# Shaping a minibinder for a MarR family regulator

The target was a MarR family transcriptional regulator from an unclassified member of the Methanosarcinaceae, possibly a single domain of the protein.

Target sequence: MTIDWNDNFSEYELHIIYKICLRGRICNRHIEGENLCQGVRSDKIGSVKKALKELERKEIIHSYKTQNRYDYCIPNENYRSAINLLKRYAPTYEWIKNI

Starting binder, 94 residues: NPVIYLEPGEYSEEDIRIAEEFLELLDKAFDIFDRVMFGGMGRRERRRSVRKFDRHVKRLHKLLKEMEKRGIRLMFDAEFSLKVLDKQLEILKQ

Structure prediction before any mutation:
Amino acid sequence: MTIDWNDNFSEYELHIIYKICLRGRICNRHIEGENLCQGVRSDKIGSVKKALKELERKEIIHSYKTQNRYDYCIPNENYRSAINLLKRYAPTYEWIKNI
Amino acid sequence: NPVIYLEPGEYSEEDIRIAEEFLELLDKAFDIFDRVMFGGMGRRERRRSVRKFDRHVKRLHKLLKEMEKRGIRLMFDAEFSLKVLDKQLEILKQ
Repeated sequence: MTIDWNDNFSEYELHIIYKICLRGRICNRHIEGENLCQGVRSDKIGSVKKALKELERKEIIHSYKTQNRYDYCIPNENYRSAINLLKRYAPTYEWIKNI
Repeated sequence: NPVIYLEPGEYSEEDIRIAEEFLELLDKAFDIFDRVMFGGMGRRERRRSVRKFDRHVKRLHKLLKEMEKRGIRLMFDAEFSLKVLDKQLEILKQ
């Protein structure tokens, strides 16, 4: 299945991609799911979790179950496309200001 | 075993230490921005955090230049990450 990088991504999906990609969490360097929810208002954490499942379903990111938590990363083959997605929004920086 | 966050190459122990400092400060800088943006922080604490963020961003720029001189190649686009941090600093100083 081919990833459609021209699709509309929710602000929550962009938030996740931002956190993973800007910190360079390409697979083998995982980021904790808790960190991806850090600072998100409690009424929006469900939306972040839904966006995580959607990005995983789209095969944009990978999840890893450790003892009692999930960690995430972006596969190397998806990294450049994800950065290009973020650069499309970069002139406005709206995804930085939200969440 | 191989250094997973660097492109394949020959790296000294000093090169690896420099890259690890960069990655640690990169995480810390983004974590500061995320924390400041949530509000709830008093004006003095916010000003201290923005100054610390500024210091980290300055150090990150120096480290990136040093890594370029040494041929230390990260697996991700660290230059773009720093451009975002520069914009974040601009936002926090408004």

The site on the target combined nonpolar side chains, including L22, I26 and I83, with the basic residues K19, R23, R25 and R29. The binder approached it with helices 1 and 3 and with loop segments. All structures here were modeled, so every effect on binding is a prediction rather than a measurement.

Each design introduced three binder mutations together into the best design so far and was compared with it, beginning with the starting binder.

## The faces of helices 1 and 3

F33L, D34Q and Q88L were predicted to destabilize the complex. The binder's D34 had formed salt bridges with the target's K19 and R23, where neutral glutamine offered only hydrogen bonds. The new leucines merely grazed target Y18, giving up contact with target I96 and, at position 88, a hydrogen bond to Y18.

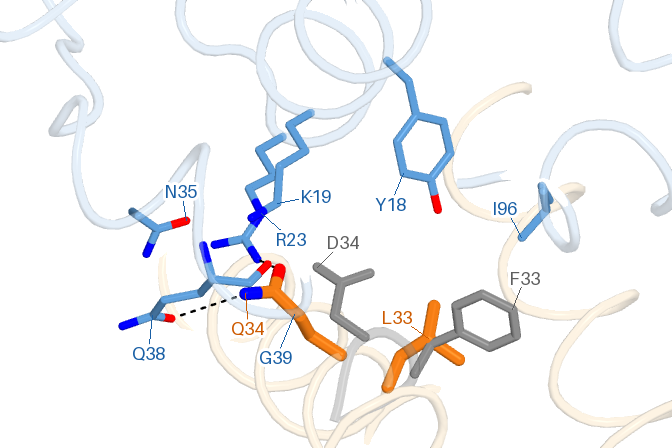
D34Q and F33L near target Y18, K19, R23 and I96, with old side chains gray, new ones orange and target residues blue. Only one of the repeated predictions is pictured each time, with dashes for its possible hydrogen bonds; the discussion ignores those that don't recur across predictions.

The combination of I4Q, F30W and S81I was predicted to destabilize the complex greatly, and no reliable pose emerged. The binder's F30 had rested against target Y18, L22 and R23, and its S81 had hydrogen-bonded to the backbone of target L22. Larger replacements may have crowded this patch.

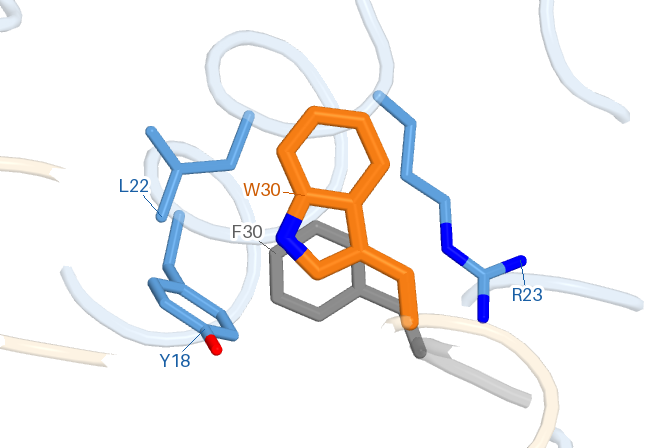
F30W beside target Y18, L22 and R23.

L23H, F30I and D77A brought a large predicted destabilization, again without a dependable pose. They removed a leucine touching target R29, the ring beside target L22, and an aspartate paired with target K87. Which removal mattered was unclear.

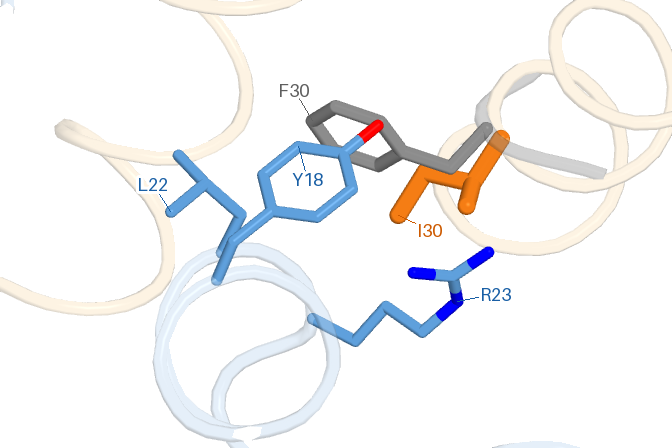
F30I laid onto the earlier design's pose, near target Y18, L22 and R23.

With D31N, D34N and F80Y, the complex was predicted to be far less stable, and the binder could not be placed with confidence. The amides erased charges that had faced target K19 and R23, while tyrosine added a hydroxyl to a ring that had lain against target L22, I83 and L86.

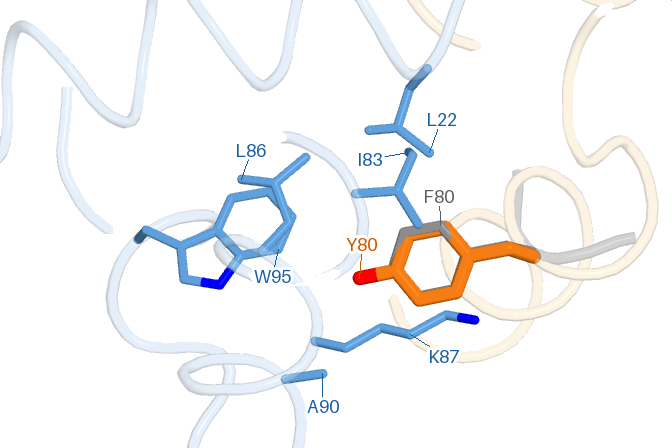
F80Y laid onto the earlier design's pose, near target L22, I83, L86 and K87.

## The N-terminal loop and helix 3

Y5N, L23Y and M75L were predicted to stabilize the complex. The binder's Y5 had simply leaned on target R29, whereas asparagine hydrogen-bonded to the backbone of target I26 and R29. A short amide suits exposed loop backbone, which may explain the gain. The binder's new Y23 preserved contact with target R29, and its L75, like the methionine, only brushed the target. All three mutations were carried forward.

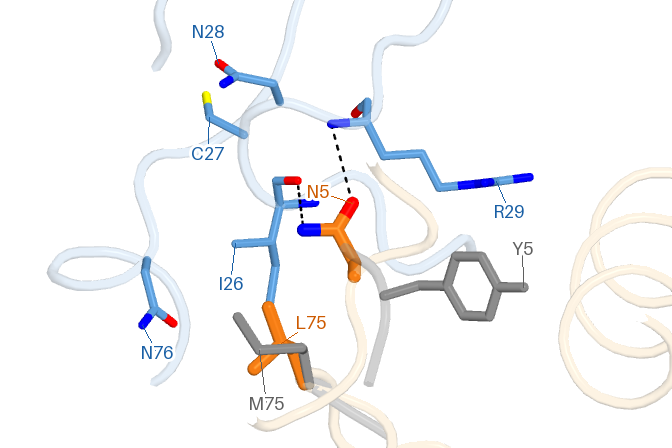
Y5N and M75L near target I26, C27, N28, R29 and N76.

F80A, S81V and V84L were predicted to destabilize the complex severely, leaving no trustworthy pose. All three original side chains had touched target L22. Alanine removed a large nonpolar surface, and valine lacked serine's hydrogen-bonding hydroxyl.

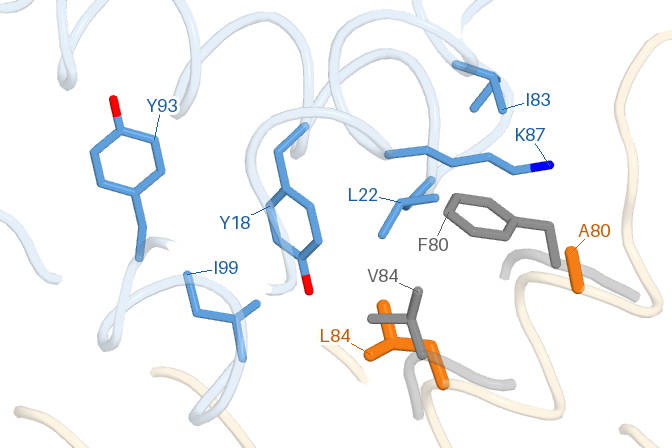
V84L and F80A near target L22, I83 and I99.

For D34E, F80L and E90K, the prediction was a more stable complex. Glutamate retained the salt bridges to target K19 and R23, though aspartate's hydrogen bond to target Y18 disappeared. Leucine touched target I83 and I99, where phenylalanine had touched L22, I83 and K87. The binder's K87 gained a hydrogen bond to the backbone of target N98, while position 90 made no steady contact before or after. No single mutation could be credited, and this became the best design so far.

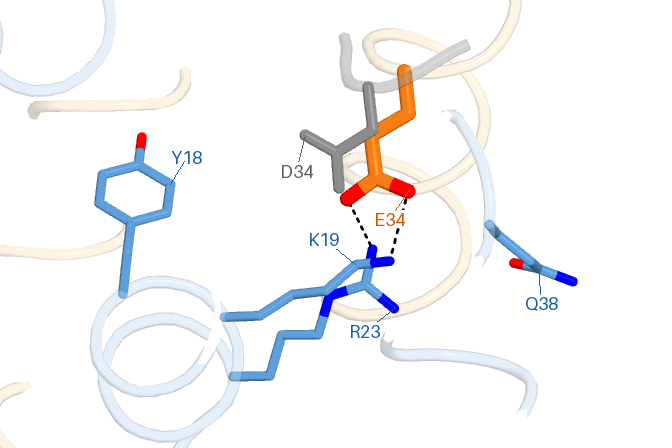
D34E beside target Y18, K19, R23 and Q38.

## The aromatic contacts

F30Y, F38Y and F76N were predicted to destabilize the complex. The tyrosines kept their predecessors' partners, target L22 and R23 at position 30 and target G39 at position 38. The binder's F76 had spanned target G24, I26 and Y79, but the smaller, polar asparagine no longer reached I26.

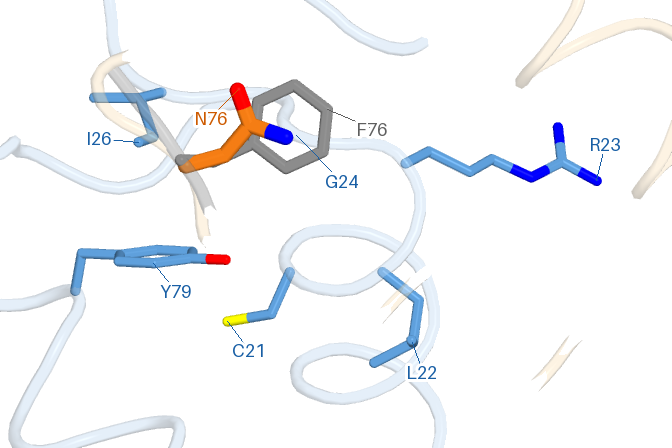
F76N near target G24, I26 and Y79.

A large predicted destabilization followed F30R, F76L and S81L. Leucine at 76 retained only target G24, and leucine at 81 touched target L22 without serine's backbone hydrogen bond. Arginine at 30 kept the old contacts but placed a positive charge beside target R23, probably an unfavorable pairing.

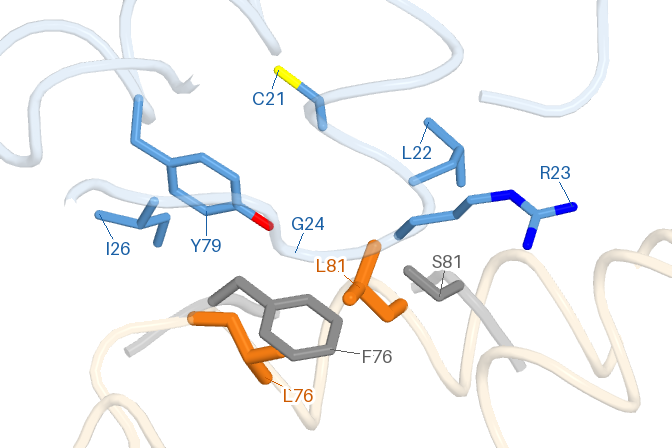
F76L and S81L near target L22, G24, I26 and Y79.

E20H, F38Y and F76W were predicted to make the complex much less stable. Histidine lost the salt bridge that the binder's E20 had made with target R29, and tyrosine at 38 scarcely reached target G39. Tryptophan kept all of phenylalanine's partners, so the contacts did not show whether its bulk contributed.

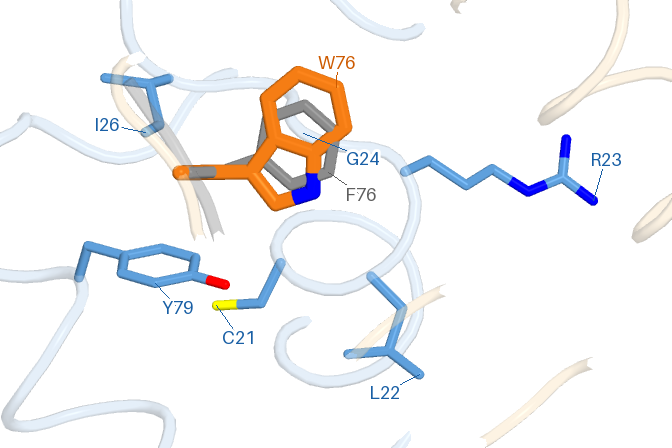
F76W near target G24, I26 and Y79.

## Around the target's basic residues

F30L, E34K and K87R were predicted to destabilize the complex strongly. Reversing the charge at 34 replaced salt bridges to target K19 and R23 with likely repulsion from K19, despite a new hydrogen bond to the backbone of target Q38. Arginine at 87 lost lysine's hydrogen bond to target N98, while leucine at 30 still touched target L22 and R23.

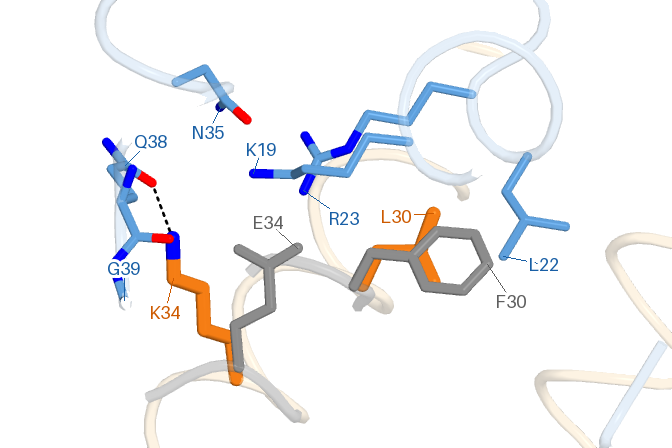
E34K and F30L near target K19, L22, R23 and Q38.

The design carrying P2G, Y23V and D31I was also predicted to be far less stable in complex. Isoleucine could not replace the salt bridge between binder D31 and target R23. Valine still touched target R29 but fell short of G24, which tyrosine had reached. The binder's P2 had made little contact to lose.

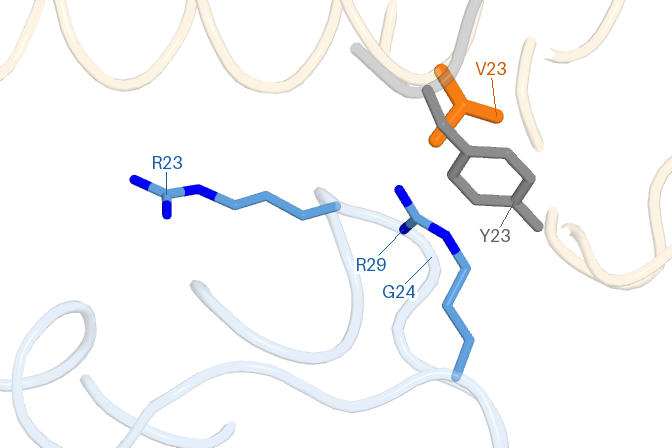
Y23V near target R23, G24 and R29.

Y23R, L26Y and F76W were predicted to destabilize the complex. Each new side chain hydrogen-bonded to target backbone, but the introduced arginine sat close to the like charges of target R25 and R29. Tyrosine moved position 26's contact from target R23 to L22, and tryptophan left target I26 and Y79. The added hydrogen bonds apparently did not compensate.

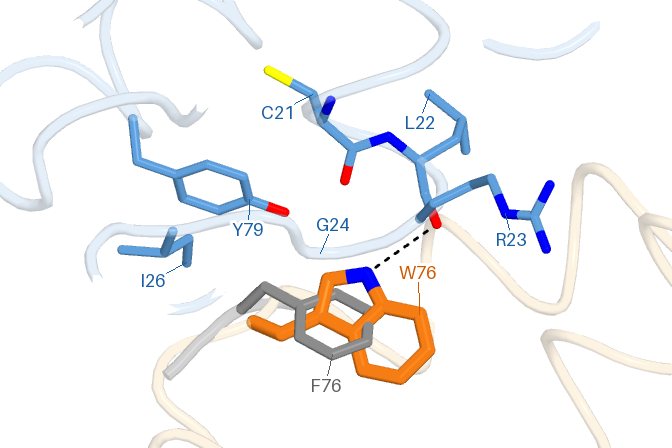
F76W near target C21, L22, R23 and G24.

D31W, D77F and S81I produced a large predicted loss of complex stability. Phenylalanine at 77 touched target Y79, R80 and I83, but the backbone hydrogen bond to Y79 was gone. Tryptophan forfeited the salt bridge to target R23, and isoleucine the hydrogen bond to target L22. Added bulk seemed a poor substitute for these polar interactions.

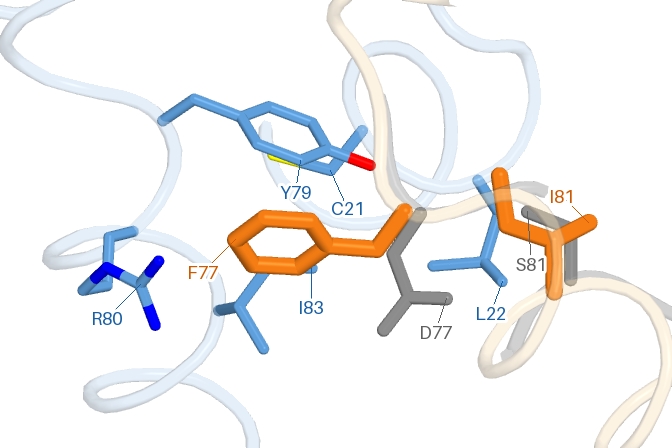
D77F and S81I near target L22, Y79, R80 and I83.

## The loops and their neighboring helices

P2E, V3E and E34Y were predicted to destabilize the complex. The new glutamates only skimmed target N28 and R29, and the backbone hydrogen bond from binder position 3 to R29 was lost. Tyrosine at 34 hydrogen-bonded to the backbone of target G39 instead of pairing with K19 and R23. Negative charge near a basic patch thus did not guarantee a salt bridge.

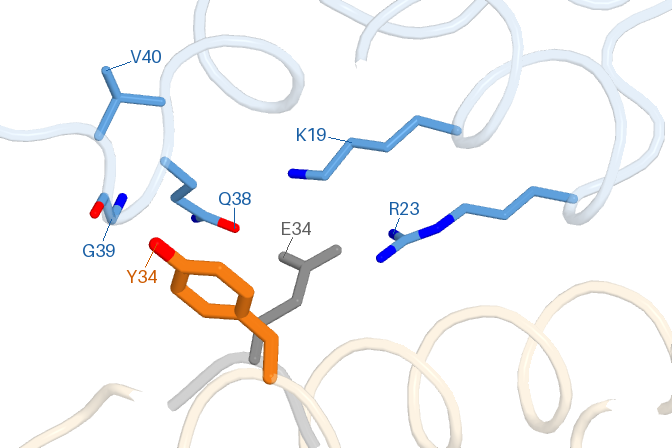
E34Y near target K19, R23, Q38 and G39.

The prediction for P2D, V3W and F30Y was likewise a less stable complex. Neither new N-terminal residue held steady contact, and the backbone hydrogen bond to target R29 again disappeared. Tyrosine at 30 kept phenylalanine's partners, so the loosened loop was the more visible change.

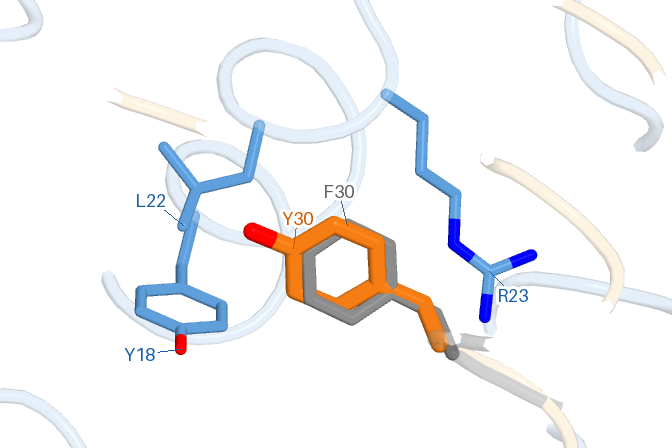
F30Y beside target Y18, L22 and R23.

N5R, E20Q and V84I were predicted to destabilize the complex markedly, and the pose shifted. Arginine kept the hydrogen bond to target C27 but lost asparagine's hold on I26 and R29. Neutral glutamine gave up the salt bridge to target R29, and isoleucine retained target L22 but not I99.

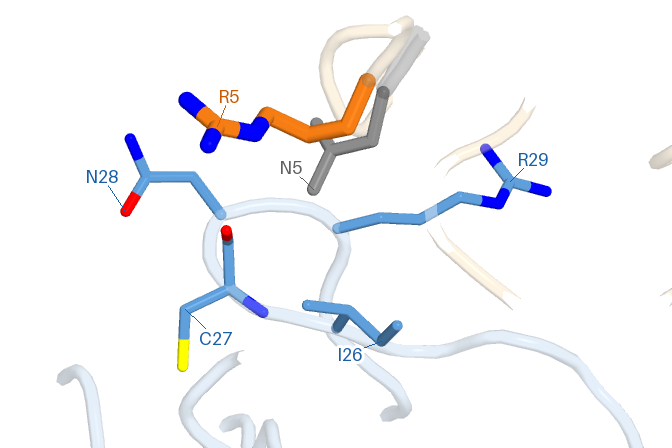
N5R near target I26, C27, N28 and R29.

E20L, L75F and D77L caused a large predicted destabilization, with no credible pose. They removed the acid paired with target R29, enlarged the side chain against target I26, and replaced the aspartate beside target Y79. Their separate effects could not be resolved.

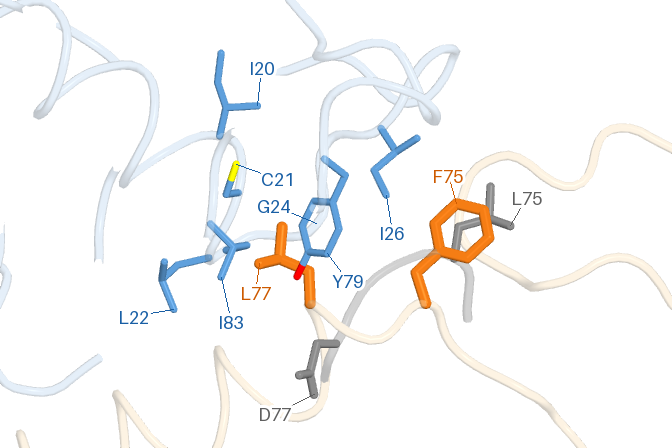
D77L and L75F laid onto the earlier design's pose, near target G24, I26, Y79 and I83.

Y23F, F38L and L80A were predicted to destabilize the complex. Without the hydroxyl, binder position 23 kept target R29 but lost G24. Leucine at 38 still touched target G39, whereas alanine at 80 lost target I83 and hardly reached I99, probably leaving that nonpolar patch underfilled.

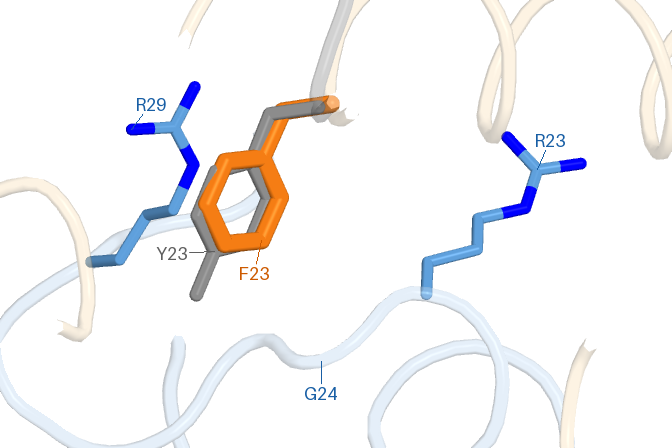
Y23F near target R23, G24 and R29.

## What the target wants from a binder

The best design overall carried Y5N, L23Y, M75L, D34E, F80L and E90K. It was predicted to form a much more stable complex than the starting binder, with a confidently modeled interface.

Final sequence: NPVINLEPGEYSEEDIRIAEEFYELLDKAFDIFERVMFGGMGRRERRRSVRKFDRHVKRLHKLLKEMEKRGIRLLFDAELSLKVLDKQLKILKQ

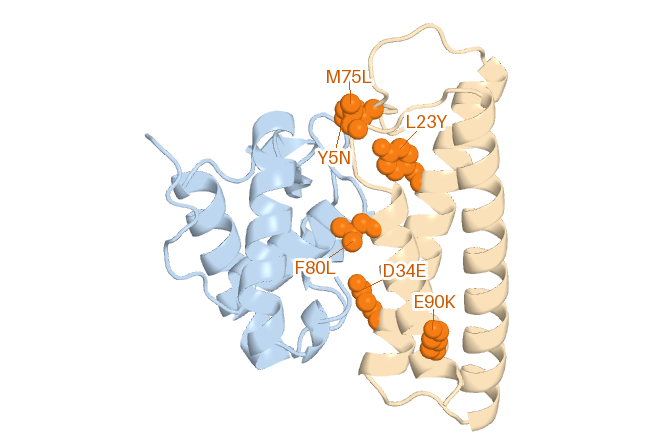
The whole final complex, with the target pale blue, the binder pale orange and side chains that differ from the start as orange spheres.

Because mutations came in groups, the preferences at individual positions remain inferences. The predictions favored an acidic face on binder helix 1: E20 against target R29, D27 against R23 and R25, D31 against R23, and E34 against K19 and R23.

They also favored nonpolar side chains of fitting size. Binder F30 covered target L22 and R23, F76 spanned target G24, I26 and Y79, and L80 and V84 together met target L22, I83 and I99. Binder Y23 lay against target G24 and R29.

Hydrogen bonds to target backbone completed the interface. These linked binder V3 to R29, N5 to I26 and C27, D77 to Y79, S81 to L22, and K87 to N98.

The predictions disfavored designs that neutralized the acids at binder positions 20, 31 or 34, put positive charge beside the target's basic residues, replaced F30, F76 or D77, shrank position 80 to alanine, or traded the small hydroxyl of S81 for nonpolar bulk.